Q: What chemical problem does this site pose for an antibody? The target is a DNA-binding helix-turn-helix protein from Anaerofustis stercorihominis, and the binder is an Fv, numbered sequentially along each chain.

Target: MDINLKNIGNRLKEIRKRERYTQENVAEFADISTSHYSHIENGTTKPSLNTLIRIVNVLNVSMDEVLDIELNKKSLYITLEEIDKIFRNCNMKQRNLLINNMIYLQNNKFPECIIEEIQNSRKPKWHNR

Starting design: VH: QVQLVQSGAEVKKPGSSVKVSCEASGVLFKKLSFSWVRQAPGQGLEWMGGIILRYGTTNYAQKFQGRVTITADGLTSTVYMELSRLRSEDTAVYFCARAPPQRNPAGSRFTIWGQGTMVTVSA VL: DIQMTQSPSSLSASVGDRVTITCRASQSISIYLNWYQQKPGKAPSLLIFSASSLRSGVPSRFSGSGSGTDFTLTISSLQPEDFATYYCQQTNSYPFTFGQGTKVEIK

Backbone model:
Amino acid sequence: MDINLKNIGNRLKEIRKRERYTQENVAEFADISTSHYSHIENGTTKPSLNTLIRIVNVLNVSMDEVLDIELNKKSLYITLEEIDKIFRNCNMKQRNLLINNMIYLQNNKFPECIIEEIQNSRKPKWHNR
Amino acid sequence: QVQLVQSGAEVKKPGSSVKVSCEASGVLFKKLSFSWVRQAPGQGLEWMGGIILRYGTTNYAQKFQGRVTITADGLTSTVYMELSRLRSEDTAVYFCARAPPQRNPAGSRFTIWGQGTMVTVSA
Amino acid sequence: DIQMTQSPSSLSASVGDRVTITCRASQSISIYLNWYQQKPGKAPSLLIFSASSLRSGVPSRFSGSGSGTDFTLTISSLQPEDFATYYCQQTNSYPFTFGQGTKVEIK
């Protein structure tokens, strides 16, 4: 009774829609039935740990983002590890762009002018010499 | 419901190039990852390379580096593999395979495969 | 590159037999090992991913185990449709190398 399955299901639904997946897409990618995924998303079925891990990997998010309100404490070290993995494949120009955007977003509520710079740099090349 | 349909068999001369297509049905093409795997007659499977469409990144096995190019066309939902400077040893069936979206390539699995394309290299 | 070595290269078995195929990696691949089945003239079919996770729709007689460098595919009671060639594949790091294959034949 300590876990609110409806909160978890709603978070999964929000993230799924942000990624523009259908329930069928997520179910296929996570190797579970669409019915099973639908019940998890609606909060009527408790997913196993393995099933939940597969779903969050498909959605490309951390477990902290899904569990959100259900966690007393979120791990900063997991977030830093993810940032480090991204930066390992970046040249100096790519890294500086990412850092500047992180700082700007930290300091501001996403104003439209900051989005303009990101949109104008549409597909940064990973790994250039 | 998702299928991978590859182009037909090809016969090529040594020194030429081949470009095999792999058309993916369905939506979400740009979020997917694809690999090319070949199999010489009577032999095992050999991973050649892959493309992660979400990030536009490619990776190739060292054996094929400089000879293989994997590209994609989002308008036609088609992935291509081009192999240049063909040799008789390149005679094989070439498969495309698709993996579910994943943040990290570690733990990729190939759940959907094309039917294979026979490429024969002979003088 | 991580080399994947399967044992045996081939085996003969009867319907109902327990079959065990091993796969060894040249360095640790954690749990990132897949098993595929291939029948002549067909594309490979995924059986098991992440060492021990059974793909949806694959019969429960198939099981996988292992981590690190040593992995095992087990078929608890061989059926007529299981006569095929089996491949392991690591996906810990590029290039995603395959084992050389194990052909399972009728005795």

A: The site spans helices and loops, mixing aromatic and aliphatic side chains with acids, arginines and asparagines. A binder has to cover nonpolar surface while compensating polar groups for the water they lose. All structures and outcomes here are computed, and none is measured.

Q: The first trial puts aspartate in place of heavy-chain Pro100, in CDR-H3. What happens?

A: The predicted effect is negative against the reference, meaning the best design so far, which is the start for now. Neither version can be placed reliably on the target, so contacts cannot explain the result. Proline stays.

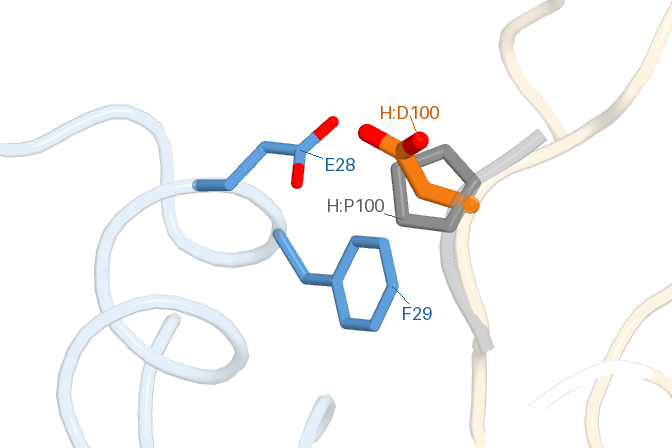
Aspartate in place of heavy-chain Pro100, with target Glu28 and Phe29; close-ups show the old side chain in gray, the new in orange and target residues in blue. Each close-up shows one of several predicted models, with close polar atoms joined by dashes; some don't hold up in repeat predictions, and the text doesn't count them.

Q: What about phenylalanine in place of heavy-chain Gly107, in the same loop?

A: That swap has a positive predicted effect. The Fv now takes a defined position, with the new ring resting against target Ile53 and Asn57. Glycine has no side chain to offer, so the added surface plausibly helps, as might a less flexible backbone. This design becomes the reference.

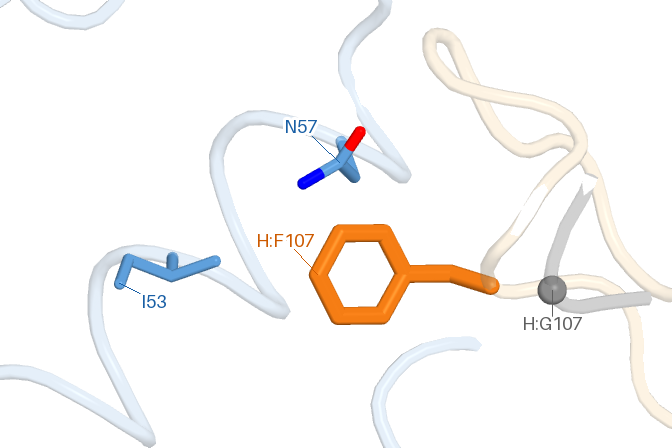
Phenylalanine in place of heavy-chain Gly107, with target Ile53 and Asn57.

Q: How does valine in place of heavy-chain Leu28 fare, together with lysine in place of light-chain Arg55?

A: The predicted effect is neutral. In CDR-H1, valine keeps leucine's contacts with target Tyr21 and Phe29 but loses Asn25. In CDR-L2, lysine forms a salt bridge with target Asp31, which arginine only grazes. Elsewhere, heavy-chain Asn104 loses its backbone hydrogen bond to target Asn57, and heavy-chain Phe107 leaves target Ile53. Gains and losses may cancel, and neither swap is kept.

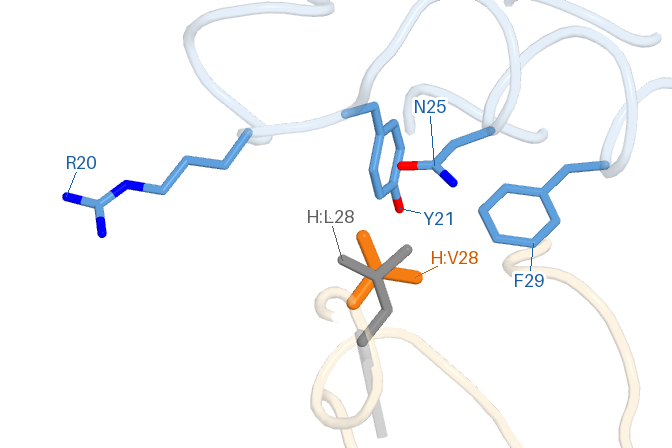
Valine in place of heavy-chain Leu28, with target Arg20, Tyr21, Asn25 and Phe29.

Q: And tryptophan in place of heavy-chain Tyr55, in CDR-H2?

A: The prediction is essentially unchanged. Tyrosine hydrogen-bonds to target Asn60, whereas tryptophan, which lacks the hydroxyl, only brushes it. Heavy-chain Phe107 also loses its contact with target Ile53. The contacts do not explain why these losses cost so little. The reference keeps tyrosine.

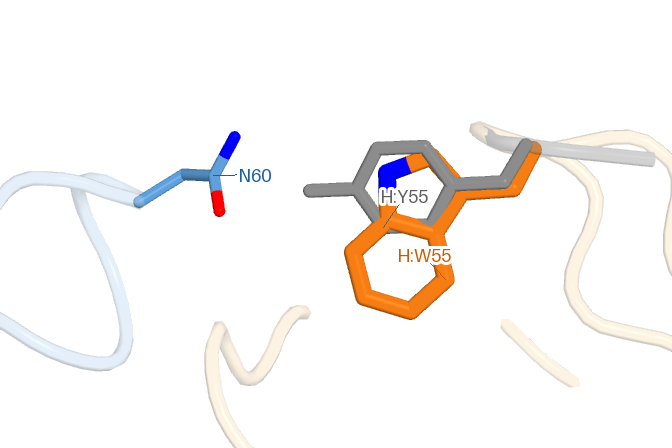
Tryptophan in place of heavy-chain Tyr55, with target Asn60.

Q: Next door, what does tyrosine in place of heavy-chain Arg54 do?

A: Its predicted effect is strongly negative. Arginine forms a salt bridge with target Glu19 and lies against Asn60, but with tyrosine the Fv has no dependable placement. A neutral ring cannot reproduce that charge pairing, which is a likely cause. Arginine stays.

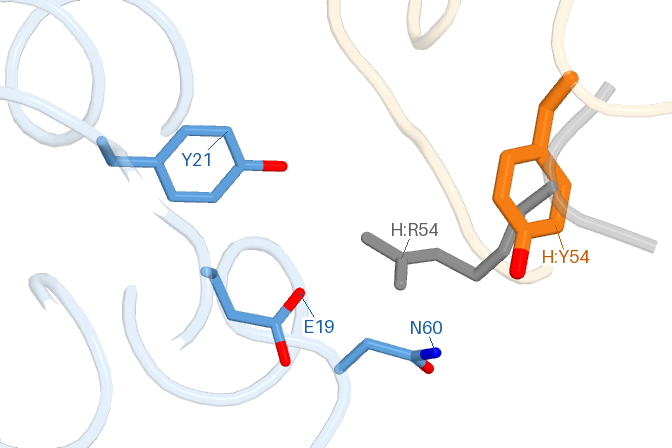
Tyrosine in place of heavy-chain Arg54, with target Glu19, Tyr21 and Asn60.

Q: Another trial combines tryptophan in place of heavy-chain Pro101 with lysine in place of light-chain Arg55. What is the result?

A: A large negative effect is predicted, and both swaps are dropped. In the reference, this CDR-H3 proline sits against target Phe29 and the arginine skims target Asp31. With the swaps, the whole arrangement becomes uncertain. Since the lysine also appears in a neutral trial, suspicion falls on the bulky tryptophan, though neither swap is tested alone.

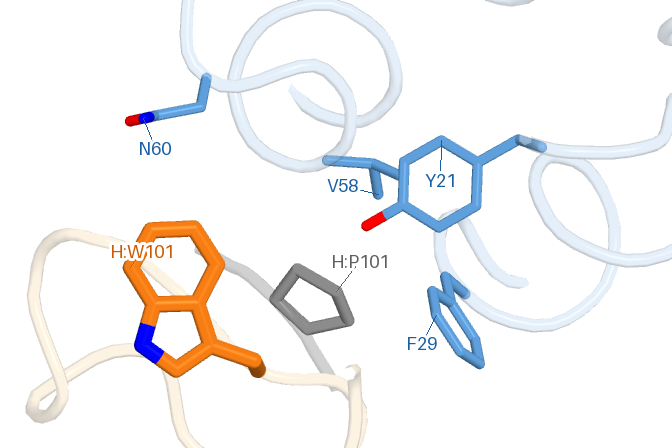
Tryptophan in place of heavy-chain Pro101, with target Tyr21, Phe29, Val58 and Asn60.

Q: What follows from aspartate in place of light-chain Ser53, in CDR-L2?

A: Here the predicted effect is positive. Serine hardly reaches target Arg54, while aspartate lies against it, forms a salt bridge with it and hydrogen-bonds to target Asn50. A carboxylate seems well suited to this helical stretch, which offers both a positive charge and an amide donor. The swap joins heavy-chain Phe107 in the reference.

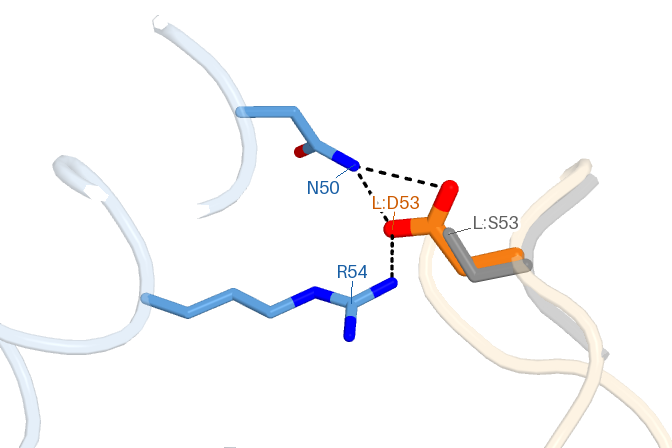
Aspartate in place of light-chain Ser53, with target Asn50 and Arg54.

Q: How does arginine in place of heavy-chain Pro100 compare?

A: It comes out strongly negative in the prediction. Proline rests on target Phe29, and with arginine no trustworthy complex emerges. Aspartate is also unfavorable here, so the sign of the charge is probably not the issue. Proline's compact nonpolar ring, or its restraint on the loop, may be what matters, and it is retained.

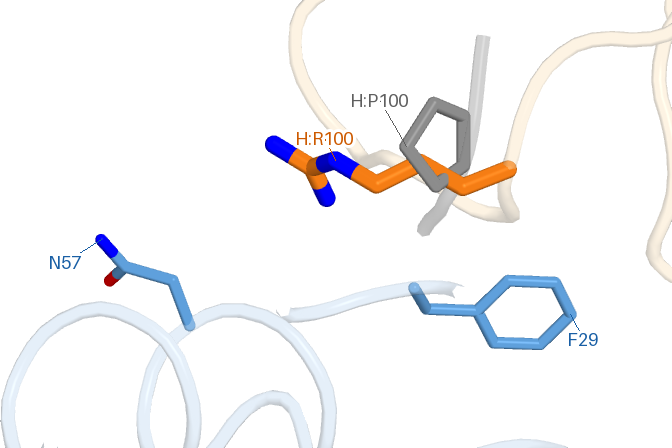
Arginine in place of heavy-chain Pro100, with target Phe29 and Asn57.

Q: And histidine in place of heavy-chain Arg54?

A: The predicted effect is negative by a wide margin. The salt bridge to target Glu19 disappears, contact with target Asn60 becomes marginal, and heavy-chain Lys31 loses its hydrogen bond to that glutamate's backbone. Histidine is shorter and mostly uncharged. Taken with the tyrosine result, this suggests a need for both reach and positive charge, so arginine remains.

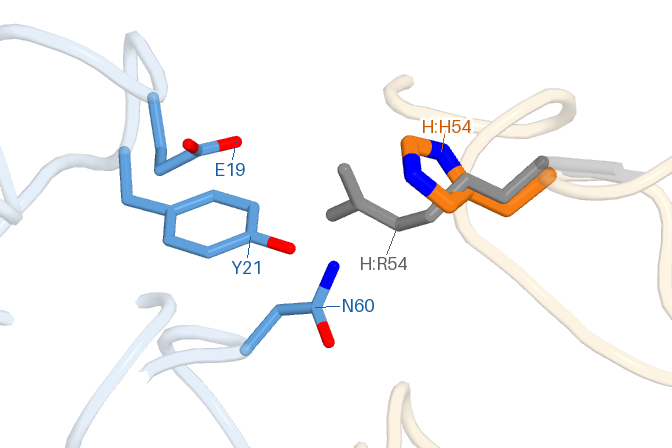
Histidine in place of heavy-chain Arg54, with target Glu19, Tyr21 and Asn60.

Q: In CDR-H3, what comes of alanine in place of heavy-chain Ser108 plus histidine in place of heavy-chain Arg109?

A: Together they have a positive predicted effect, and both enter the reference. Neither serine nor alanine makes lasting contact with the target. Arginine hydrogen-bonds to the backbone of target Phe29, and histidine gives that up with no steady replacement. The contacts therefore do not explain the gain, and neither swap can be credited separately.

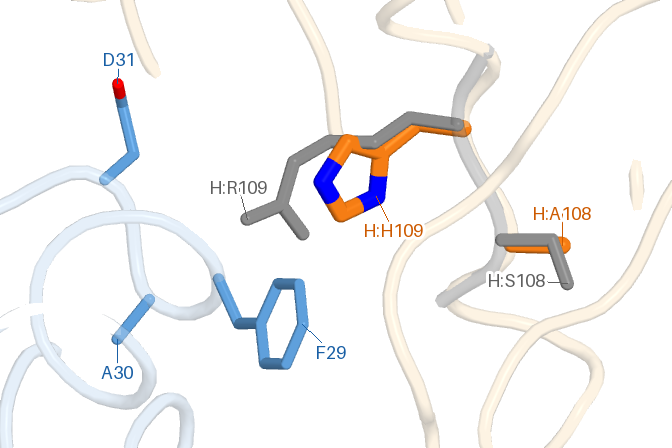
Histidine in place of heavy-chain Arg109 and alanine in place of heavy-chain Ser108, with target Phe29, Ala30 and Asp31.

Q: What does tryptophan in place of light-chain Phe96 do, in CDR-L3?

A: The swap is predicted to be neutral. Neither ring engages the target consistently, which fits the lack of change. Phenylalanine stays.

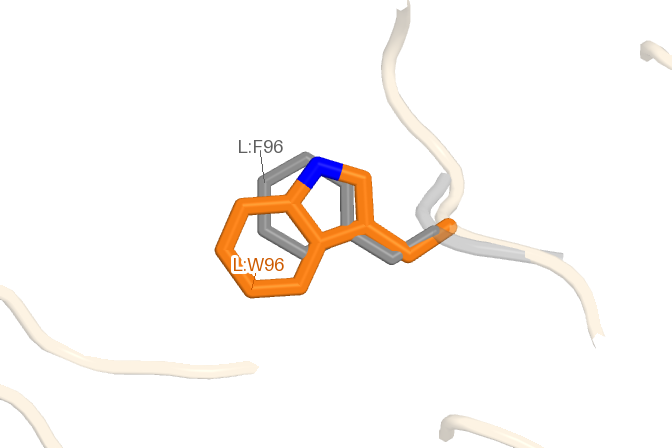
Tryptophan in place of light-chain Phe96, with no target residue near enough to draw.

Q: What about isoleucine in place of heavy-chain Pro100, along with serine in place of heavy-chain Arg103?

A: For this pair the predicted effect is strongly negative. In the reference, proline contacts target Phe29, while the CDR-H3 arginine stretches along target Asn57, Asn60, Val61 and Ser62, its backbone hydrogen-bonded to that of Asn57. The variant has no reliable placement. Serine is probably too short to cover that surface, and isoleucine may alter the loop, but their shares cannot be separated. Neither is kept.

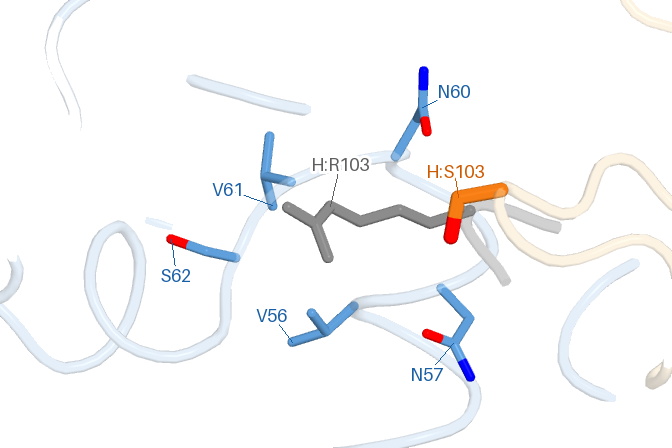
Serine in place of heavy-chain Arg103, with target Val56, Asn57, Asn60, Val61 and Ser62.

Q: How does valine in place of heavy-chain Phe107 turn out?

A: The prediction shows a large negative effect. In the current reference the ring leans on target Asn57, whereas valine makes no persistent contact. Heavy-chain Asn104 also loses its backbone hydrogen bond to target Asn57, and light-chain Asp53 no longer fits closely against target Arg54. With glycine also inferior, the inference is that a large side chain here supports neighboring contacts too. Phenylalanine is retained.

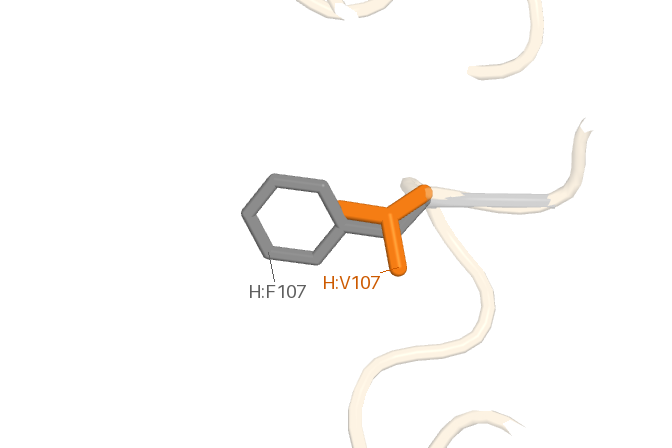
Valine in place of heavy-chain Phe107, with the old binder overlaid on the new pose and no target residue near enough to draw.

Q: And tyrosine in place of heavy-chain Pro100, with tryptophan in place of light-chain Phe49?

A: The combined predicted effect is strongly negative, so the reference stands. Proline meets target Phe29, and the phenylalanine, a framework residue, lies against target Asp31 and Arg54. With both enlarged, the Fv's position is unresolved. Crowding at either spot is plausible, but this trial cannot tell them apart.

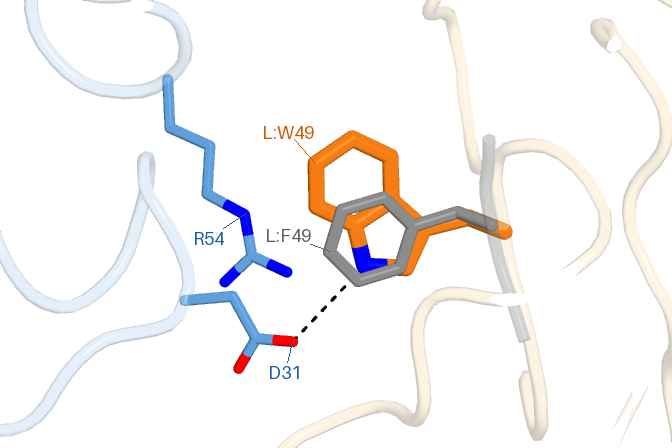
Tryptophan in place of light-chain Phe49, with target Asp31 and Arg54.

Q: Which design comes out best overall?

A: The one carrying heavy-chain Phe107, Ala108 and His109 with light-chain Asp53. Against the start, its predicted effect is strongly positive, although confidence in the modelled interface is only moderate.

Final design: VH: QVQLVQSGAEVKKPGSSVKVSCEASGVLFKKLSFSWVRQAPGQGLEWMGGIILRYGTTNYAQKFQGRVTITADGLTSTVYMELSRLRSEDTAVYFCARAPPQRNPAFAHFTIWGQGTMVTVSA VL: DIQMTQSPSSLSASVGDRVTITCRASQSISIYLNWYQQKPGKAPSLLIFSASDLRSGVPSRFSGSGSGTDFTLTISSLQPEDFATYYCQQTNSYPFTFGQGTKVEIK

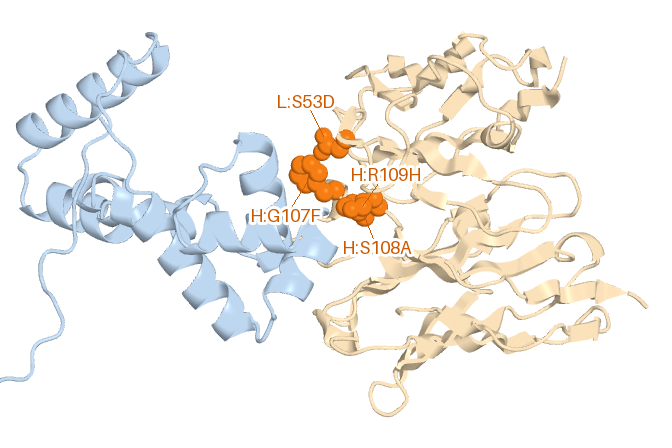
The whole final complex, with the target in pale blue, the binder in pale orange and side chains that differ from the start as orange spheres.

Q: What does this target want from a binder, then?

A: The predictions favor nonpolar cover for target Phe29, supplied by heavy-chain Leu28, Leu32, Pro100 and Pro101. At target Asn57 they favor a large ring, heavy-chain Phe107, accompanied by the long Arg103 side chain and backbone hydrogen bonds from that same loop.

Around these they favor matched charges: heavy-chain Arg54 facing target Glu19, and light-chain Asp53 facing target Arg54. The model also pairs heavy-chain Lys31 with target Glu19, heavy-chain Arg98 with target Glu28, and light-chain Phe49 and Ser56 with target Asp31, though no trial isolates their contributions.

The predictions argue against trading heavy-chain Arg54 for a ring, shrinking heavy-chain Phe107 or putting a charge at heavy-chain Pro100. Bulky replacements for either proline also look unfavorable, though that evidence comes mostly from paired swaps.